Scientist: A histidine, the one that carries the phosphoryl group, marks the site on our target, the phosphocarrier protein HPr. The binder is a nanobody.

Target: MSTRTTTIAAASGLHARPAAMFVQAASKSGLAVTIGRPGETPVDARSILSVMGLGAKFGETVELSAEGDNADEVLDTLVANLQTDPEA

Starting nanobody: EVQLVESGGGLVQPGGSLRLSCAASGFTSGDSSMSWVRQAPGKGLEWVATIHDDDGSTDYVDSVKGRFTISRDNAKKSLYLQMNSLRAEDTAVYYCAKVIIGPPAREYRGQGTLVTVSS

Co-folded model of the target and the binder:
Amino acid sequence: MSTRTTTIAAASGLHARPAAMFVQAASKSGLAVTIGRPGETPVDARSILSVMGLGAKFGETVELSAEGDNADEVLDTLVANLQTDPEA
Amino acid sequence: EVQLVESGGGLVQPGGSLRLSCAASGFTSGDSSMSWVRQAPGKGLEWVATIHDDDGSTDYVDSVKGRFTISRDNAKKSLYLQMNSLRAEDTAVYYCAKVIIGPPAREYRGQGTLVTVSS
């Protein structure tokens, strides 16, 4: 299991368009990726409703986890996604 | 008990219009958002539009901008999606969703209403 932590760069937080783009990237990865606040039960990063329900705000720290031989590469891609504000 | 009930779906020709409604009940007032999501045959859920409770701001997936309008009536606790210039790719089951942020976060989705765009 690989993990990464990052902060949310989208000014509006991980809602609506930023959440949809993240979920799309996670779904395309082919891995069961999870996202959550550190120390809390994570949610499925491939579920748009779960990610929106997480409600991660601008600047908030989240933790990503995945398993698989390419998990580190997948997580690095998703971290880069979260560090980009798609509405900027 | 929280309930979301969608209505207004149906069969429509390309270029046509439909107005979806969502009646919400059992919710306590508070900061939240309401959204429309859809699921096309054989695909996962796709976000369509969101209206934010705090300032009423809206956002849309690029493929529906200029064609769809999300709105709400807080007094009736209802959410709407006006869909114009419908295309075959808009064919999906449309779900009204409410997301309540807080410990614990809660996500609610109705049963869905089918929109079929076909000639």

How do they meet?

Colleague: Every structure and outcome here is computed, and none comes from an assay. Numbering is sequential along each chain and follows no antibody scheme.

In the starting model, our baseline, the binder's framework residue Trp47 rests on target Ala16, Arg17, Ala20 and Ile48, and its Leu45 covers target Ile48 and Leu49. Target Arg17 forms salt bridges with binder Asp59 and Asp62, and a hydrogen bond with the backbone of binder Tyr60.

Scientist: What do the binder mutations T50L and V99F do to the interaction?

Colleague: They're predicted to loosen it greatly. In the baseline, binder Thr50 in CDR2 sits against target Ala16, and binder Val99 in CDR3 against target Met52. Larger side chains may crowd those spots, but the variant can't be placed reliably, so its contacts are unknown.

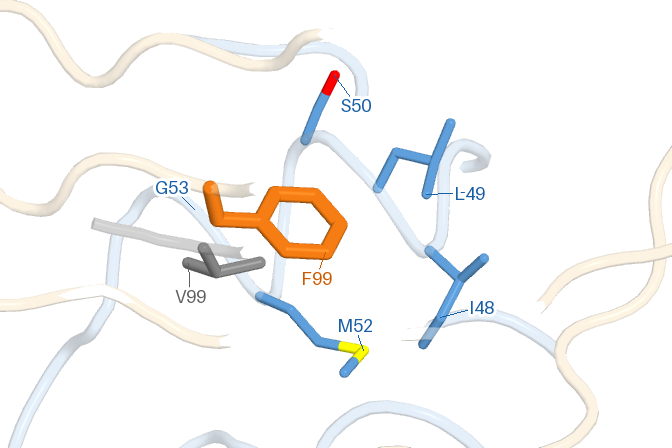
V99F near target Leu49, Met52 and Gly53, with the old side chain gray, the new one orange and target residues blue. These views use one predicted model apiece and draw its polar contacts as dashes; the text goes by what most predictions agree on, which may be fewer bonds.

Scientist: Would ordering H52K, I101F and A105P give me a better binder?

Colleague: No, a worse one is expected. The binder's Ile101 lies against target Gly55, while its His52 and Ala105 graze target His15 and Gly53. No dependable arrangement emerges for the variant. Glycine offers only backbone to lean on, which may leave little room for a phenyl ring.

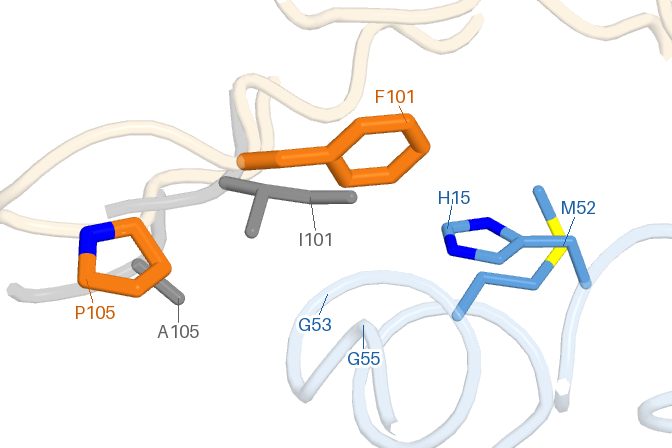
I101F and A105P, overlaid on the baseline pose, near target His15, Gly53 and Gly55.

Scientist: Quick check on H52S, D59Y and I101N: gain, loss, or wash?

Colleague: A predicted loss. Tyrosine removes the CDR2 charge that pairs with target Arg17, and asparagine puts a polar amide where isoleucine meets target Gly55. With the new geometry uncertain, I can't single out a cause.

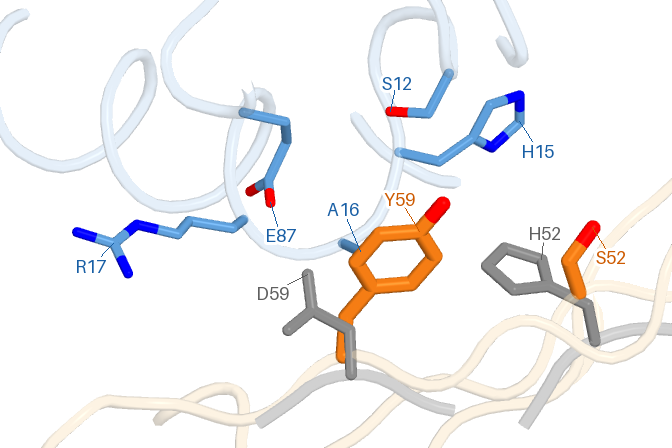
D59Y and H52S near target His15, Arg17 and Glu87.

Scientist: Does I101L with A105I improve binding, or is it a liability?

Colleague: It's modelled as a liability. Both CDR3 positions face the target's stretch from Gly53 to Gly55. The variant has no trustworthy placement, but I suspect a branched isoleucine is hard to fit where alanine only brushes that backbone.

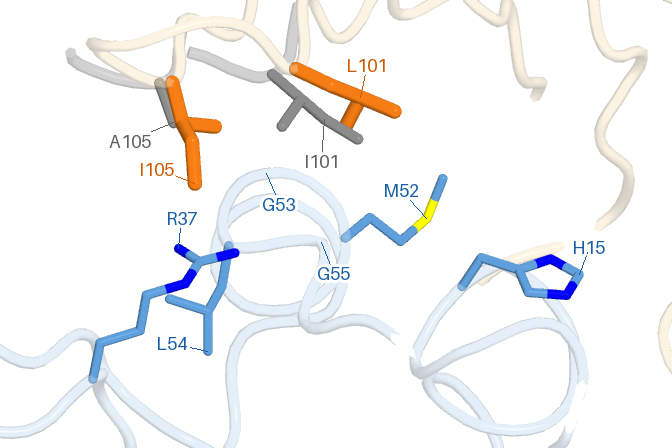
A105I and I101L near target Gly53, Leu54 and Gly55.

Scientist: Tell me what T50I, D59N and A97W do to the interaction.

Colleague: They loosen it sharply in the prediction. Binder Ala97 just reaches target Leu49, so tryptophan adds considerable bulk there. The hydroxyl by target Ala16 and a charge by target Arg17 also go. Crowding is plausible, though the new contacts are unresolved.

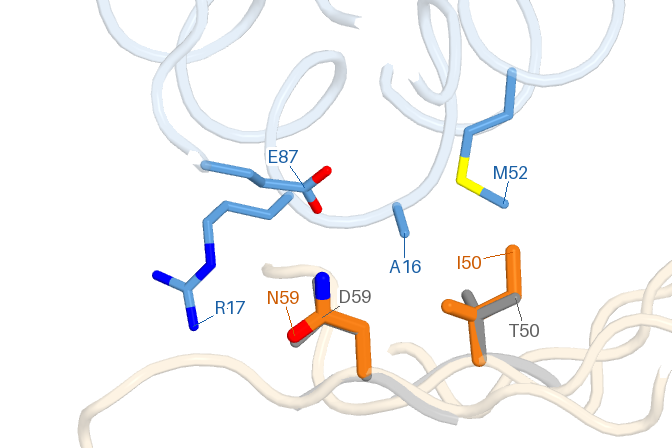
D59N and T50I, overlaid on the baseline pose, near target Ala16, Arg17 and Glu87.

Scientist: Would I get a better binder with I101M and A105I?

Colleague: No, a far worse one, as computed. The contacts with target Gly55 and Gly53 give way to an uncertain fit. This variant differs from the I101L and A105I pair only at binder position 101, hinting that the longer methionine suits it less than leucine.

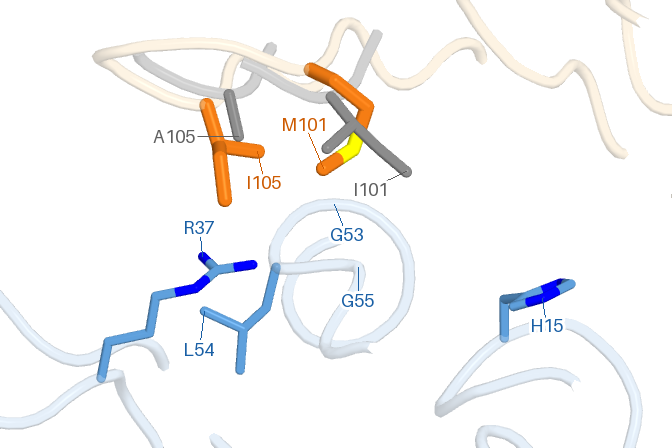
I101M and A105I near target His15, Gly53 and Gly55.

Scientist: D54G, V99I and A105V: gain, loss, or wash?

Colleague: A loss in predicted binding. Binder Asp54 has no consistent partner, while the other two mutations enlarge side chains facing target Met52 and Gly53. Even modest growth may be unwelcome there, but there's no reliable complex to confirm it.

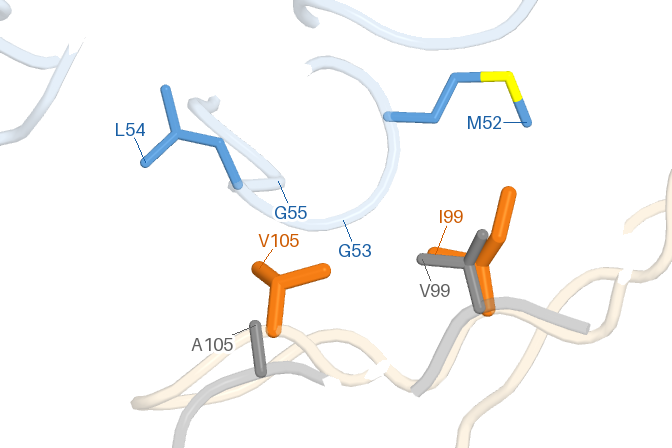
V99I and A105V, overlaid on the baseline pose, near target Met52 and Gly53.

Scientist: Is D59I with A105M an improvement or a liability?

Colleague: A large predicted liability. Isoleucine can't keep aspartate's salt bridge to target Arg17, and methionine puts a long chain where a methyl group skims target Gly53. Where the new side chains settle is unclear.

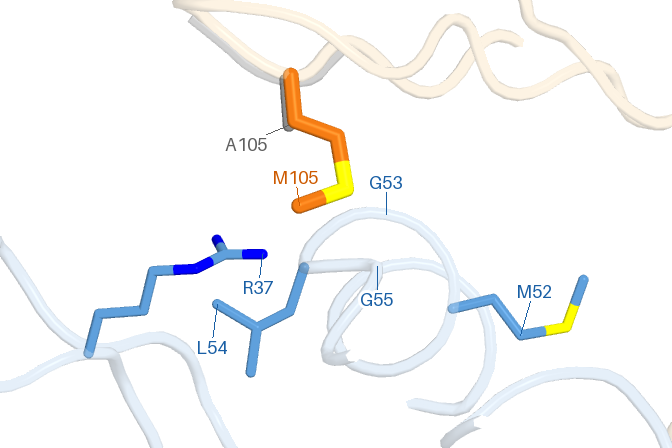
A105M, overlaid on the baseline pose, near target Arg37, Gly53 and Leu54.

Scientist: How do S35N, D59Y and V99Y affect the interaction?

Colleague: They're expected to weaken it greatly. Binder Ser35 in CDR1 lightly touches target Met52, the residue that binder Val99 leans on. Enlarging both could crowd that methionine, although the variant's position is undetermined and a charge facing target Arg17 goes too.

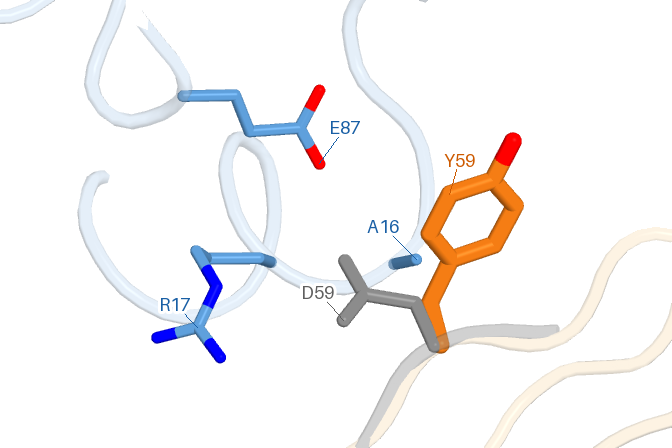
D59Y, overlaid on the baseline pose, near target Ala16, Arg17 and Glu87.

Scientist: Would ordering A97D with A105Y get me a better binder?

Colleague: No, a much worse one is predicted. The two binder alanines make glancing contact with target Leu49 and Gly53. No convincing fit emerges afterward. A carboxylate beside leucine could be costly to strip of water, and tyrosine may be too large.

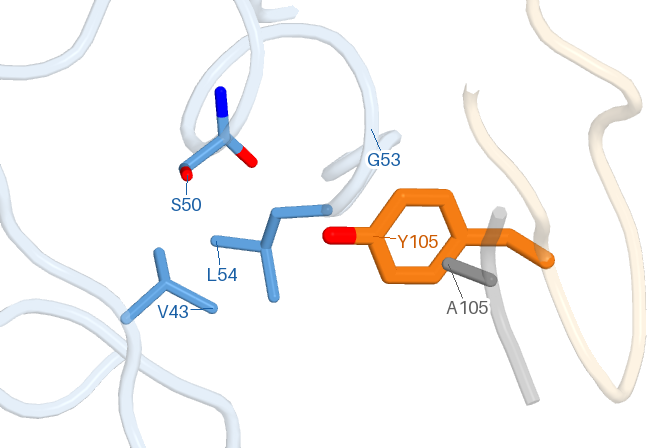
A105Y, overlaid on the baseline pose, near target Val43, Ser50, Gly53 and Leu54.

Scientist: Sanity check on H52N with D59Y: gain, loss, or wash?

Colleague: A heavy computed loss. These CDR2 mutations replace a ring near target His15 and an acid paired with target Arg17, leaving the binding mode unclear. D59Y recurs in weaker variants, but always with other mutations, so its share is unknown.

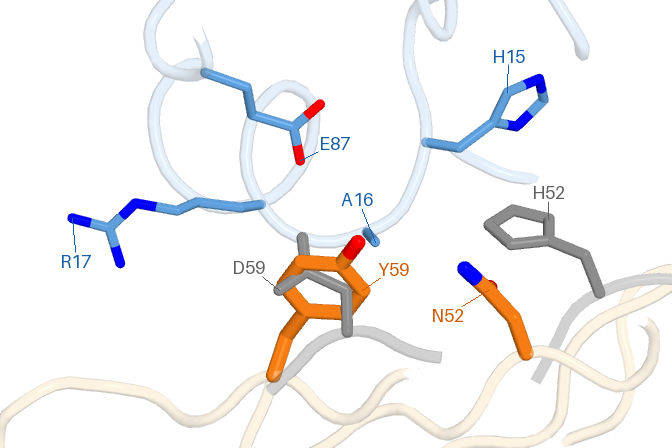
D59Y and H52N near target His15, Arg17 and Glu87.

Scientist: Do D59T and I101V help binding or hurt it?

Colleague: They're predicted to hurt it badly. Threonine has no charge to offer target Arg17, and valine trims the side chain against target Gly55. Without a credible new structure, the contacts don't explain so large a drop.

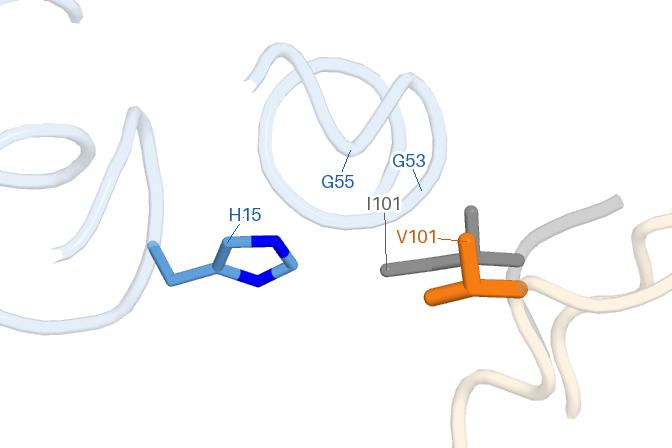
I101V, overlaid on the baseline pose, near target His15, Gly53 and Gly55.

Scientist: What happens to the interaction with I101Y, A105P and E107D?

Colleague: It loosens in the model. Binder Glu107 lies along target Leu49, and the shorter aspartate offers less hydrocarbon to cover it. Tyrosine adds bulk by target Gly55 and proline constrains the loop. Any could matter, since the variant's orientation is uncertain.

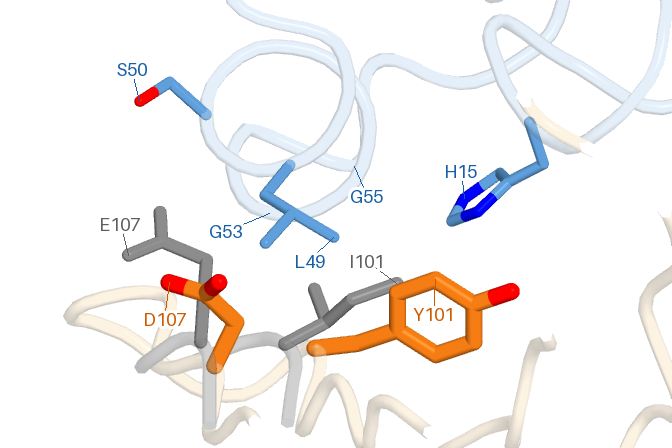
E107D and I101Y, overlaid on the baseline pose, near target Leu49, Ser50 and Gly55.

Scientist: Would D59L with V99L be a better binder than I have now?

Colleague: No, it's expected to be far worse. One leucine removes a salt bridge to target Arg17, and the other changes the size and branching against target Met52. I can't assign new contacts, but every enlargement of binder Val99 accompanies a loss, suggesting a snug fit.

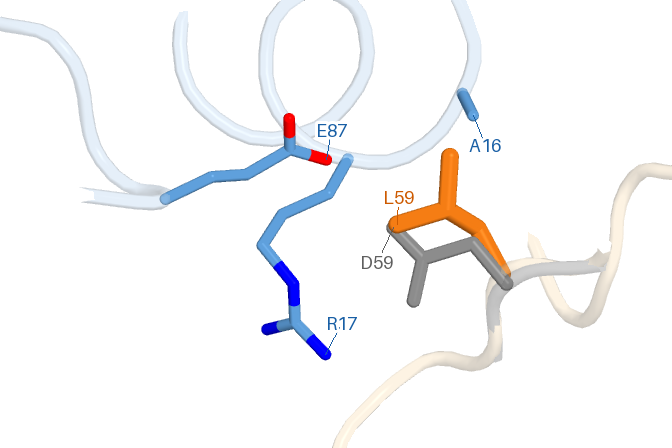
D59L, overlaid on the baseline pose, near target Ala16, Arg17 and Glu87.

Scientist: S35D with I101A: gain, loss, or wash?

Colleague: A predicted gain, making this the baseline. Where serine only grazes target Met52, binder Asp35 rests against it and hydrogen-bonds to target His15. A carboxylate is a good acceptor for a histidine ring's NH.

Binder Ala101 trades isoleucine's firmer contact for a light touch on target Gly53, Leu54 and Gly55. Binder Ala105 now settles onto target Gly53, while binder Arg109 leaves target Leu49. The smaller side chain may let CDR3 sit closer, though the two mutations can't be credited separately.

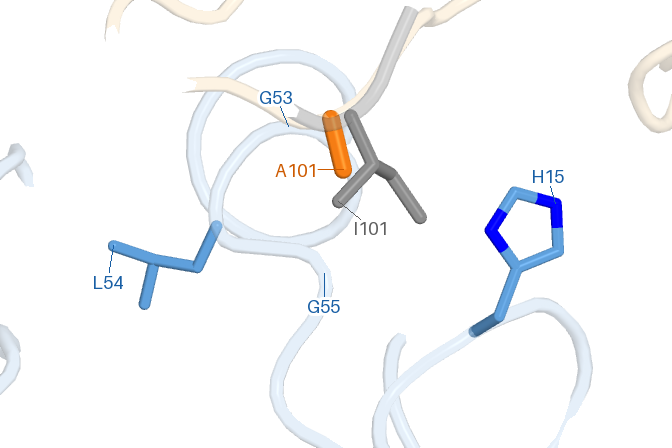
I101A near target His15, Gly53, Leu54 and Gly55.

Scientist: Does adding P103R and A105G improve binding, or is it a liability?

Colleague: It improves modelled binding, and both join the baseline. Binder Pro103 has no regular partner, whereas Arg103 forms salt bridges with target Glu40 and Glu60 and lies against target Arg37 and Glu40. The acids presumably offset the repulsion between the arginines. Binder Gly105, lacking alanine's methyl group, only skims target Gly53.

Elsewhere, target His15 gains a hydrogen bond from binder Ser33 and closer contact with binder His52. Binder Leu45 slips off target Leu49, and binder Glu107 loses a hydrogen bond to the backbone of target Ser50.

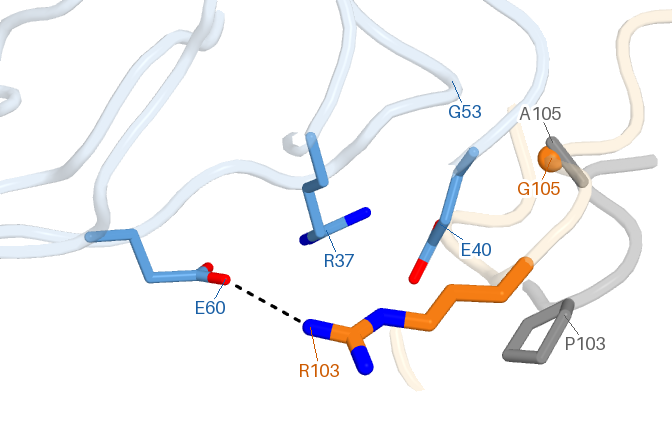
P103R and A105G near target Arg37, Glu40, Gly53 and Glu60.

Scientist: Say what S33A, D59P and E107F do to the interaction.

Colleague: They're predicted to tighten it, so they carry forward. Binder Phe107 covers target Leu49 as glutamate does, but a nonpolar ring probably suits leucine better. Binder Leu45 returns to that leucine too. At target His15, binder Ala33 gives up serine's hydrogen bond and binder His52 eases away, while the bond from binder Asp35 reappears.

Binder Pro59 just brushes target Ala16. It loses the salt bridge to target Arg17, but also removes a negative charge near target Glu87. So that bridge is dispensable here, although no single mutation can take the credit.

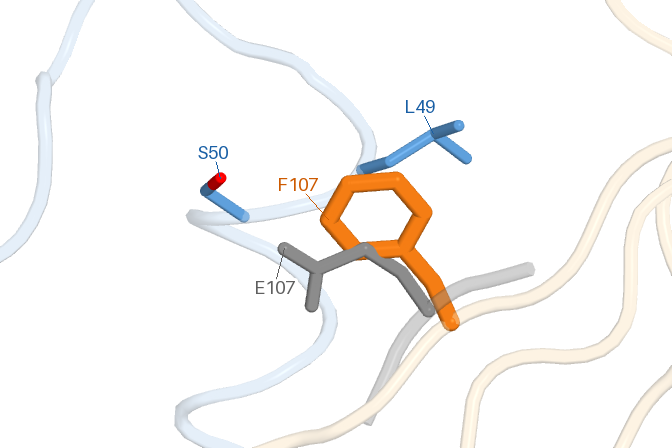
E107F near target Leu49 and Ser50.

Scientist: Which design is best overall?

Colleague: The one carrying S33A, S35D, D59P, I101A, P103R, A105G and E107F. It's predicted to bind far better than the start, and its interface is modelled with confidence.

Final nanobody: EVQLVESGGGLVQPGGSLRLSCAASGFTSGDSAMDWVRQAPGKGLEWVATIHDDDGSTPYVDSVKGRFTISRDNAKKSLYLQMNSLRAEDTAVYYCAKVIAGRPGRFYRGQGTLVTVSS

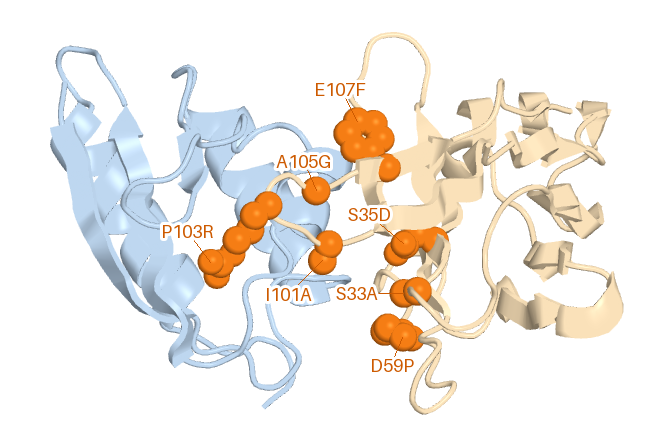
The final complex, with the target pale blue, the binder pale orange and side chains that differ from the start as orange spheres.

Scientist: So what does this target want from a binder?

Colleague: The predictions favor nonpolar cover for its helices: binder Leu45, Trp47 and Phe107 around target Ile48 and Leu49, and binder Val99 on target Met52. They also favor matched polar partners: binder Asp35 for target His15, binder Asp62 and the Tyr60 backbone for target Arg17, and binder Arg103 for target Glu40 and Glu60. Small residues at binder positions 101 and 105 appear to suit the close approach of CDR3, where Gly102 makes a backbone-to-backbone hydrogen bond with target Gly53.

They argue against anything larger than alanine at those two positions, against enlarging binder Thr50 or Val99, and against bulk or negative charge at binder Ala97. Since every variant combines mutations, treat each of these preferences as an inference.